Engineer: What is the target?

Analyst: A PqqD family protein from Candidatus Cryptobacteroides sp., possibly just one domain of it. The site is mostly helical, with a short strand and adjoining loops.

Engineer: The target sequence is: MKIRNRHNIRLRKMGSRYMIVNPSSSAINMTDVYTLNESAAFLMRKCLDSESFEIADLVSWLMEEYDVAPELATADATATAEEWLRLELAES

Our starting nanobody is: QVQLVESGGGLVQVGGSLRLSCVVSGSLFVLGNVGWYRQAPGKRREMVADIDSRGITDYAGSVKGRFTISRDNAKKTSYLQMNNVKPEDTGVYYCRLFHVGSYWGQGTQVTVSS

The predicted pose of the binder on its target:
Amino acid sequence: MKIRNRHNIRLRKMGSRYMIVNPSSSAINMTDVYTLNESAAFLMRKCLDSESFEIADLVSWLMEEYDVAPELATADATATAEEWLRLELAES
Amino acid sequence: QVQLVESGGGLVQVGGSLRLSCVVSGSLFVLGNVGWYRQAPGKRREMVADIDSRGITDYAGSVKGRFTISRDNAKKTSYLQMNNVKPEDTGVYYCRLFHVGSYWGQGTQVTVSS
């Protein structure tokens, strides 16, 4: 399944966390659930730099960057993608 | 579904030690920040310690040097080692898992007695 982020999404680092910044969207704001930790931001940046991606791409990127077993990487990558789709930060 | 369960709370004497555990079921533990927060009666919930997915820690000034946060990814568990406890450490301690949103545990009571 091919997934892509919405094209107006921007990441901004705020200390030890990241925020999604979209000046034209009220669905994304600084006080909402769209604050990301470093790992979520890492994946989001990889996805934003890609035209599209699959869960397997997320798993590969996680295993390259983090010391994580494939089963755990797959579970966390899948959960991350599902959150993004649910929050309408990505579409398939 | 992500669920967090804290344990290890109880009564501890001033200057003593106590170890709290937070077991996470479901996904997102490896990629999440695990944090410990506390709430004393009549006060706001405050951050105590945080550990990110790479093992980098952050502590509130009031506990730095006395508390140590750690994580065991294989067991999906975070620990808060509380040493040299003080009366002001009394409160309900909550575990937090942070990724895009936050997941919280039910809390475990820590009471420091003299």
């Amino acid at each position: 399944m091919k997934i892509r982020n919405r094209h107006n999404i921007r990441l901004r680092k705020m200390g030890s966390r990241y925020m999604i910044v979209n000046p034209s969207s009220s669905a994304i704001n600084m006080t909402d659930v769209y604050t990301l930790n470093e790992s979520a931001a890492f994946l989001m940046r990889k996805c934003l730099d890609s035209e599209s991606f699959e869960i397997a791409d997320l798993v590969s990127w996680l295993m390259e960057e983090y010391d994580v077993a494939p089963e755990l990487a797959t579970a966390d990558a899948t959960a991350t993608a599902e959150e993004w789709l649910r929050l309408e930060l990505a579409e398939s | 579904q992500v669920q967090l369960v804290e344990s290890g709370g109880g009564l501890v004497q001033v200057g003593g030690s106590l170890r709290l555990s937070c077991v996470v079921s479901g996904s997102l533990f490896v990629l999440g920040n695990v944090g410990w927060y506390r709430q004393a009666p009549g006060k706001r919930r405050e951050m105590v310690a945080d550990i990110d997915s790479r093992g980098i820690t952050d502590y509130a000034g009031s506990v730095k040097g006395r508390f140590t946060i750690s994580r065991d990814n294989a067991k999906k568990t975070s620990y808060l080692q509380m040493n040299n406890v003080k009366p002001e450490d009394t409160g309900v301690y909550y575990c937090r898992l942070f990724h895009v949103g936050s997941y919280w545990g039910q809390g475990t009571q820590v009471t420091v007695s003299s």

How should I read your answers?

Analyst: Every structure and outcome here is computed, and none is measured. Numbering runs sequentially along each chain, without an antibody scheme. CDR1, CDR2 and CDR3 are the nanobody's binding loops, and every change is in the nanobody.

Engineer: The first round takes asparagine 33 to serine in CDR1 and valine 100 to glycine in CDR3. What happens?

Analyst: The pair is predicted to be tolerated, ranking about level with the start, which remains the running best. Ser33 preserves the hydrogen bond to the target's Asn37. Val100 only grazes the target, so there is probably little packing to lose.

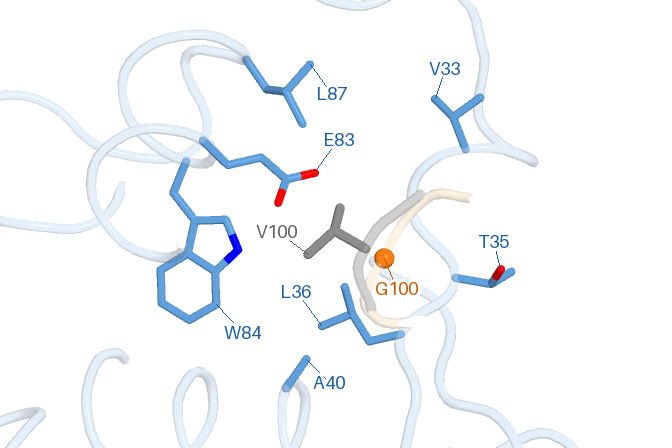
Valine 100 to glycine near target Thr35, Leu36 and Leu87, with the old side chain gray, the new one orange and target residues blue. Throughout, dashed lines are the polar contacts of just the one model drawn; the discussion ignores those that don't recur across predictions.

Engineer: What about leucine 31 to lysine with valine 100 to methionine?

Analyst: That scores far below the start, with no reliable pose. Leu31 ordinarily rests against the target's Ser39, Leu62 and Asp76, while its backbone hydrogen-bonds to target Asn37, Ser39 and Asp76. Burying a charge there could be costly, though methionine may contribute.

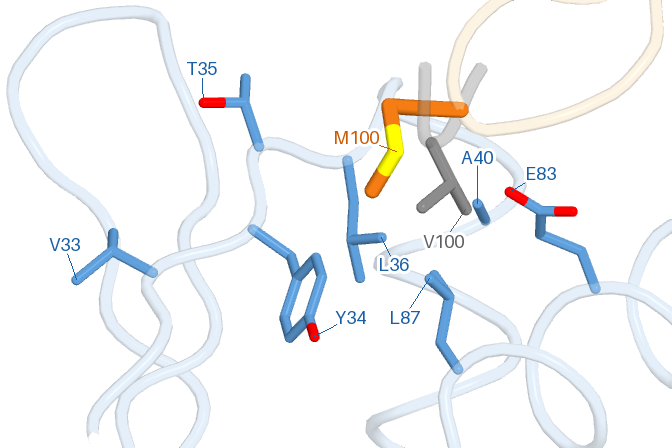
Valine 100 to methionine near target Tyr34, Leu36 and Leu87.

Engineer: And glycine 32 to leucine with glycine 101 to aspartate?

Analyst: Predicted affinity decreases sharply, and no convincing complex forms. Both glycines make only glancing contact with the target. Leucine might crowd its Asn37, and aspartate might be repelled by its Glu83.

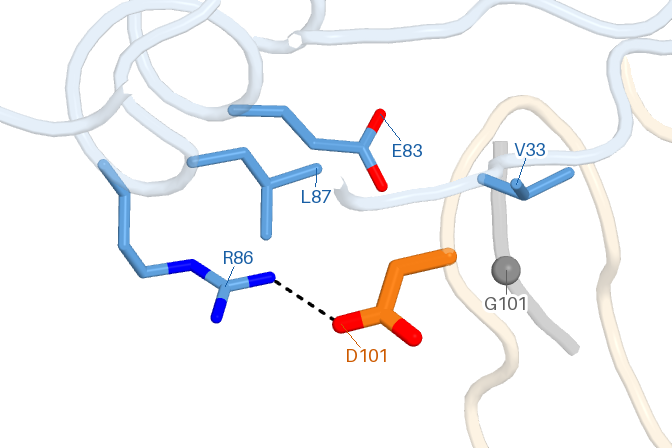
Glycine 101 to aspartate near target Val33, Glu83 and Arg86.

Engineer: Within CDR3, phenylalanine 98 to tyrosine and tyrosine 103 to leucine?

Analyst: This ranks lower than the start. Tyr98 still lies against target Leu36 and Asn37, but loses phenylalanine's packing on target Arg17 and Thr35. Leu103 has no hydroxyl, and the hydrogen bond to target Glu83 disappears. Either loss could matter.

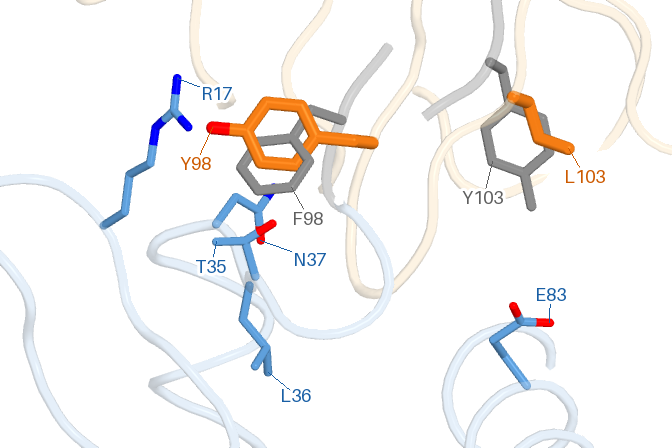
Phenylalanine 98 to tyrosine and tyrosine 103 to leucine, with target Arg17, Thr35, Asn37 and Glu83.

Engineer: Phenylalanine 29 to leucine, plus arginine 54 to glutamate in CDR2?

Analyst: Together they are predicted to be severely damaging, leaving the pose uncertain. Arg54 normally forms salt bridges with the target's Glu38 and Glu65, where another glutamate would likely be repelled. Phe29 hardly meets the target, but could support its own loop.

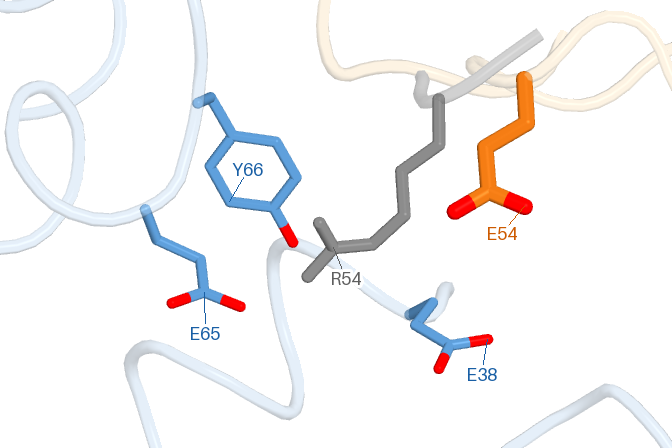
Arginine 54 to glutamate near target Glu38, Glu65 and Tyr66.

Engineer: How do valine 30 to tryptophan and glycine 101 to leucine fare?

Analyst: They score above the start and become the running best. Val30 touches target Val68 and Leu72, whereas tryptophan spreads across target Leu62, Tyr66, Val68 and Asp76, keeping the backbone bond to Asp76. Leu101 adds packing against target Glu83 and Leu87. Both plausibly help by burying more nonpolar surface.

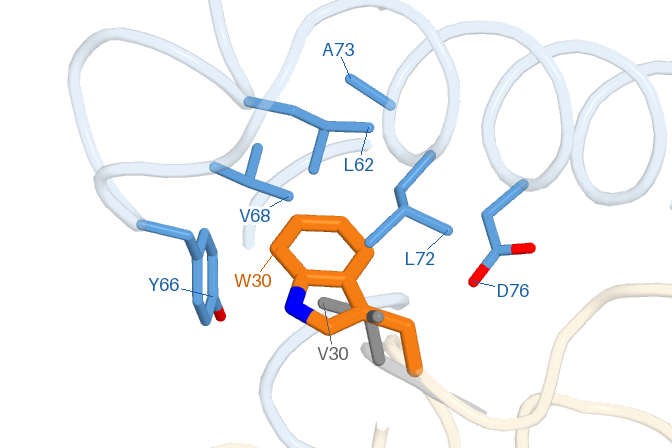
Valine 30 to tryptophan among target Leu62, Tyr66, Val68 and Asp76.

Engineer: From there, leucine 28 to asparagine and tryptophan 30 to methionine?

Analyst: That ranks far lower than the running best. Asn28 gains a hydrogen bond to target Thr80, but loses leucine's backbone bond to target Asp76 and its contact with target Glu83. Met30 no longer packs against target Leu62 or Tyr66. The new bond apparently cannot compensate.

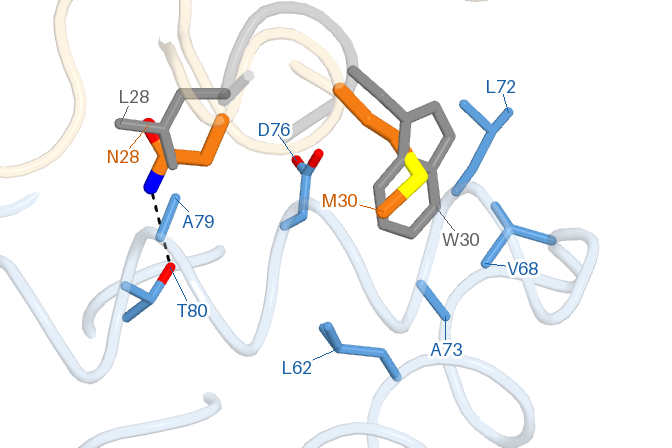
Tryptophan 30 to methionine and leucine 28 to asparagine, with target Leu62, Val68, Asp76 and Thr80.

Engineer: Arginine 54 to methionine, alongside leucine 101 to valine?

Analyst: Predicted affinity decreases steeply. Uncharged Met54 gives up both salt bridges and finds no lasting contact. The shorter Val101 retains target Leu87 but lets go of target Glu83. Lost charge pairing is a likely cause, though not an isolated one.

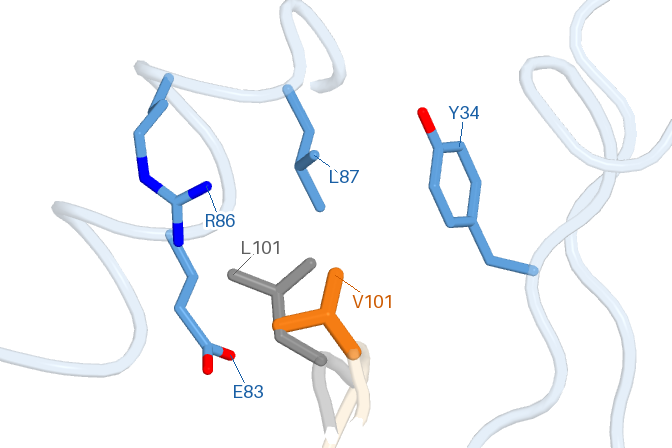
Leucine 101 to valine near target Tyr34, Glu83 and Leu87.

Engineer: Suppose we take arginine 54 to tyrosine and tyrosine 103 to glycine?

Analyst: The variant falls far below the running best, without a dependable pose. Tyrosine cannot replace arginine's charge beside target Glu38 and Glu65, and glycine has no side chain to bond with target Glu83. Two polar anchors presumably go at once.

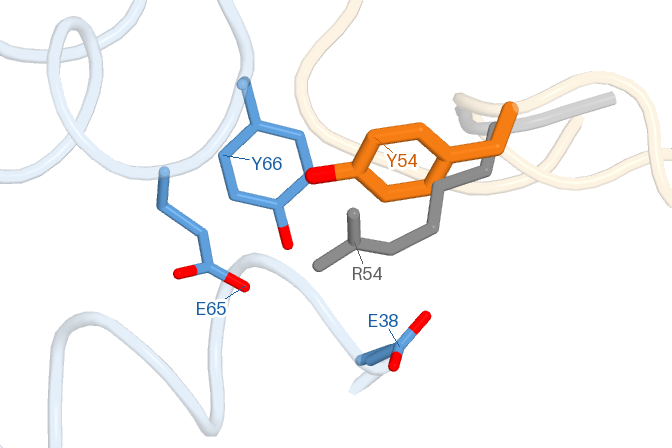
Arginine 54 to tyrosine, overlaid on the earlier design's pose near target Glu38, Glu65 and Tyr66.

Engineer: Phenylalanine 98 to histidine, with histidine 99 to leucine?

Analyst: This pair is predicted to be advantageous and becomes the running best. His98 keeps phenylalanine's packing along target Thr35, Leu36 and Asn37 and adds a hydrogen bond to Thr35's backbone. A compact, polar ring may suit that strand. Leu99 keeps the backbone-to-backbone bond with target Asn37 and now packs there, giving up histidine's contacts with target Ala40 and Thr80. Elsewhere, the binder's Ser53 gains a bond to target Ser39, while its Arg54 keeps only the Glu65 salt bridge.

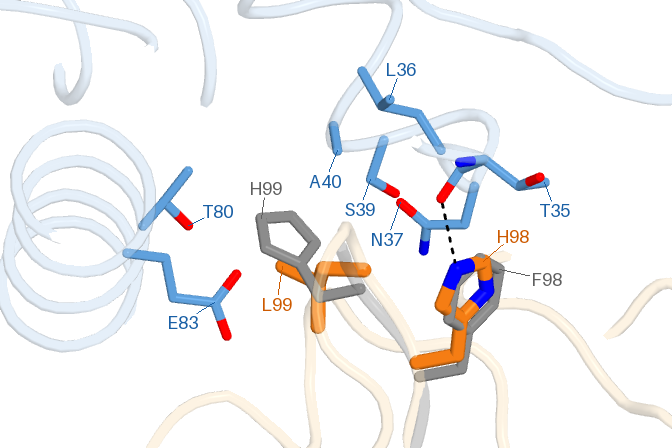
Histidine 99 to leucine and phenylalanine 98 to histidine, with target Thr35, Asn37, Ala40 and Thr80.

Engineer: Building on that, asparagine 33 to isoleucine and serine 53 to aspartate?

Analyst: It scores far below the running best, and its placement is unresolved. Isoleucine cannot make the side-chain bond to target Asn37 that asparagine and serine both provide. Asp53 replaces the serine bonded to target Ser39 and may bring negative charge too near target Glu38.

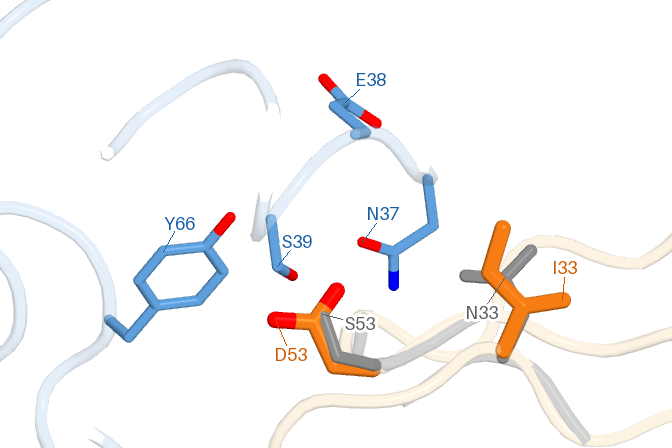
Serine 53 to aspartate and asparagine 33 to isoleucine, overlaid on the earlier pose near target Asn37, Glu38 and Ser39.

Engineer: Leucine 28 to lysine and arginine 54 to phenylalanine?

Analyst: These are predicted to be heavily damaging, with no credible pose. Lysine puts a charge where leucine covers target Ala79, and phenylalanine cannot form the salt bridge to target Glu65. Either mismatch could be responsible.

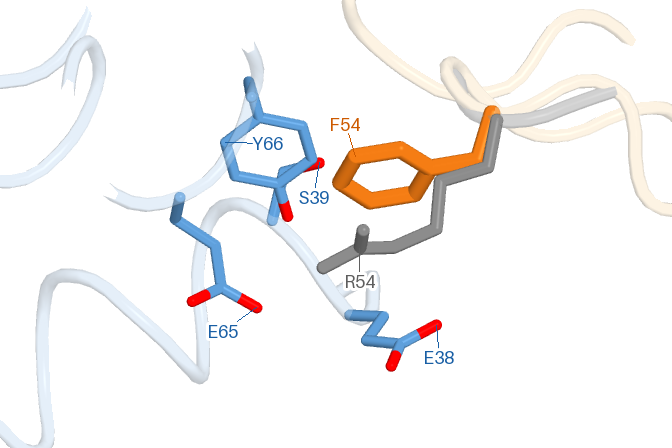
Arginine 54 to phenylalanine, overlaid on the earlier pose near target Glu65 and Tyr66.

Engineer: What of leucine 31 to valine with tyrosine 103 to phenylalanine?

Analyst: The design ranks much lower. Val31 keeps the backbone bonds but stops packing against target Ser39. Phe103, lacking the hydroxyl, loses its bond to target Glu83. Leucine's reach or that hydroxyl may matter greatly, although such modest contact losses don't fully explain the drop.

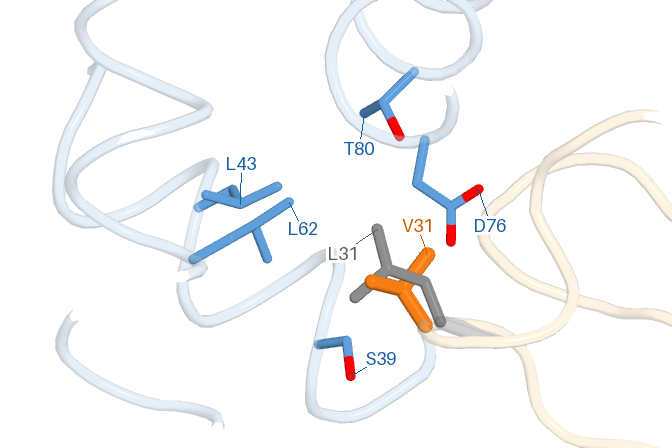
Leucine 31 to valine among target Ser39, Leu62 and Asp76.

Engineer: Histidine 98 to asparagine, together with valine 100 to isoleucine?

Analyst: Predicted affinity decreases drastically, and no pose is trustworthy. Asparagine lacks the ring that lies along the target's strand. Val100 now nestles against target Tyr34, Leu36 and Leu87, where a larger residue might not fit.

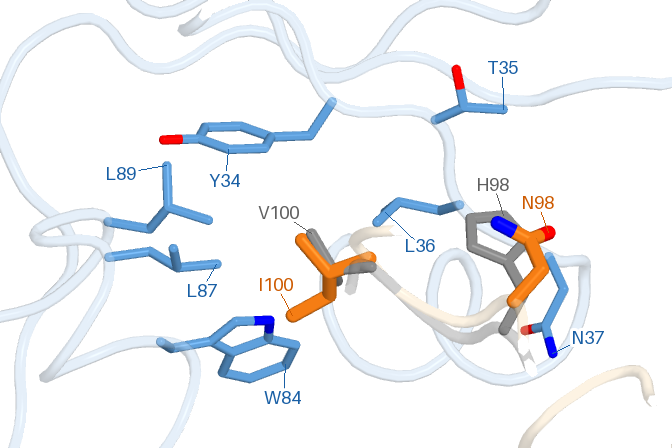
Valine 100 to isoleucine and histidine 98 to asparagine, with target Tyr34, Thr35, Leu36 and Leu87.

Engineer: In CDR1, serine 27 to histidine and leucine 28 to glycine?

Analyst: That scores below the running best. His27 packs against target Ala75, which serine only brushes. Gly28 retains the backbone bond to target Asp76 but loses the packing on target Ala79, suggesting that side-chain bulk is useful there.

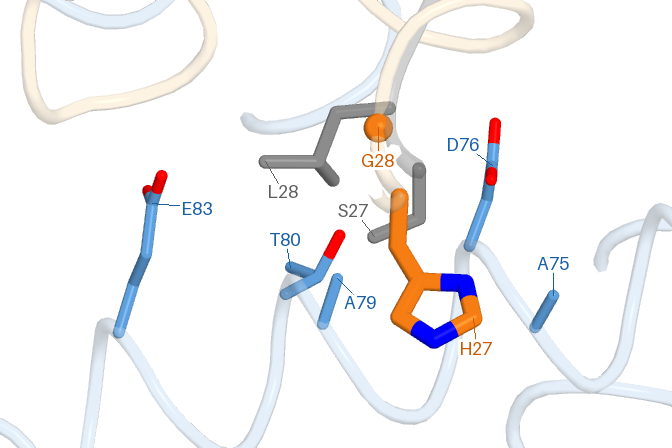
Leucine 28 to glycine and serine 27 to histidine, with target Ala75, Asp76 and Ala79.

Engineer: And leucine 28 to phenylalanine with glycine 32 to serine?

Analyst: Predicted affinity increases, making this the running best. Phe28 gives up the backbone bond to target Asp76 but covers both Ala79 and Glu83 on that helix, plausibly because its ring is broader. Ser32, like glycine, only skims target Asn37, so contacts reveal little about its role. Meanwhile, the binder's Trp30 recovers its backbone bond to target Asp76, and its Leu99 settles against target Ala40 and Thr80.

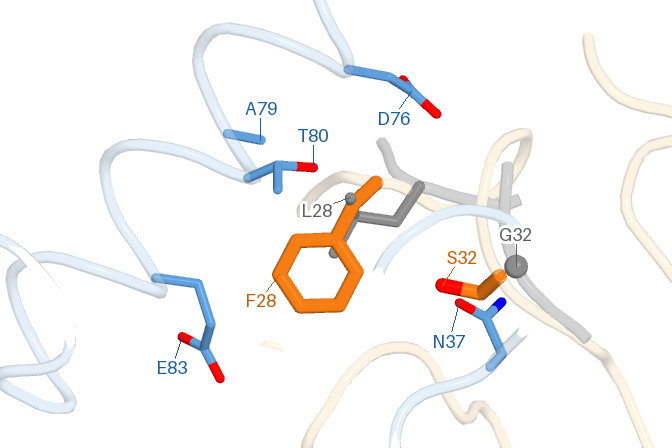
Leucine 28 to phenylalanine and glycine 32 to serine, with target Asn37, Ala79 and Glu83.

Engineer: What about phenylalanine 28 to leucine and tryptophan 30 to valine?

Analyst: Restoring those starting residues ranks lower. Leu28 regains its backbone bond to target Asp76 but loses target Glu83. Val30 keeps target Val68 and Leu72 while ceasing to pack on target Leu62, Tyr66 and Asp76. The rings appear useful, at least jointly.

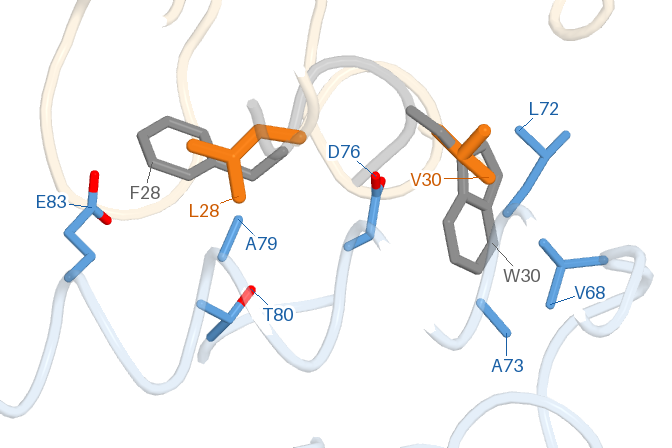
Tryptophan 30 to valine and phenylalanine 28 to leucine, with target Val68, Leu72, Ala79 and Glu83.

Engineer: Leucine 31 to asparagine and leucine 101 to histidine?

Analyst: The combination is predicted to be very damaging, and yields no settled pose. Leu31 sits against target Leu62, and Leu101 against target Tyr34 and Leu87. More polar replacements probably suit these hydrophobic neighbors poorly.

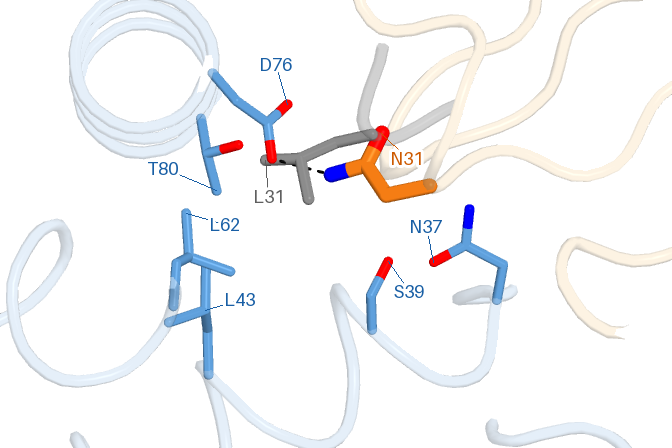
Leucine 31 to asparagine among target Ser39, Leu43, Leu62 and Asp76.

Engineer: Which design comes out best overall?

Analyst: The one carrying leucine 28 to phenylalanine, valine 30 to tryptophan, glycine 32 to serine, phenylalanine 98 to histidine, histidine 99 to leucine and glycine 101 to leucine. It ranks far higher than the start, with a confidently predicted interface.

Its sequence is: QVQLVESGGGLVQVGGSLRLSCVVSGSFFWLSNVGWYRQAPGKRREMVADIDSRGITDYAGSVKGRFTISRDNAKKTSYLQMNNVKPEDTGVYYCRLHLVLSYWGQGTQVTVSS

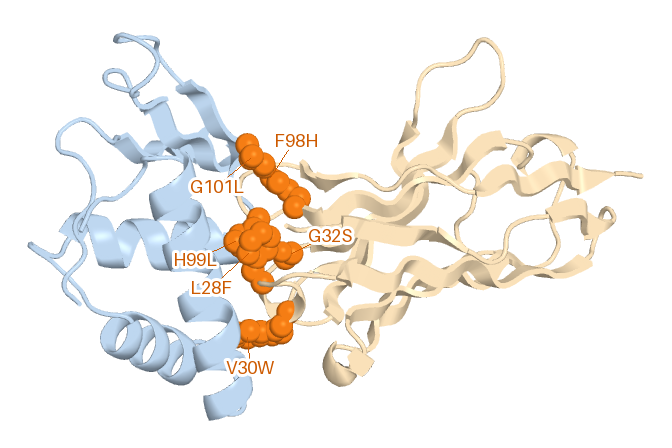
The whole final complex, with the target pale blue, the binder pale orange and side chains that differ from the start as orange spheres.

Engineer: So what does this target want from a binder?

Analyst: The changes come in pairs, so individual preferences are inferences. In CDR1, the predictions favor broad rings and a well-fitted leucine: Phe28 over target Ala79 and Glu83, Trp30 across target Leu62, Tyr66, Val68 and Leu72, and Leu31 beside target Ser39 and Leu62. In CDR3, they favor His98 bonded to the target's strand, Leu99 against target Ala40 and Thr80, and Val100 and Leu101 against target Tyr34 and Leu87.

Around that packing, they favor backbone bonds to target Asn37 and Asp76, a small hydrogen-bonding residue at binder position 33, Ser53 facing target Ser39, positively charged Arg54 beside target Glu65, and Tyr103's hydroxyl reaching target Glu83 and Arg86.

They argue against shrinking or adding charge to the hydrophobic anchors at binder positions 28, 30, 31 and 101, adding bulk at 32 beyond serine or at 100 beyond valine, placing acids near the target's glutamates, and giving up Arg54 or Tyr103.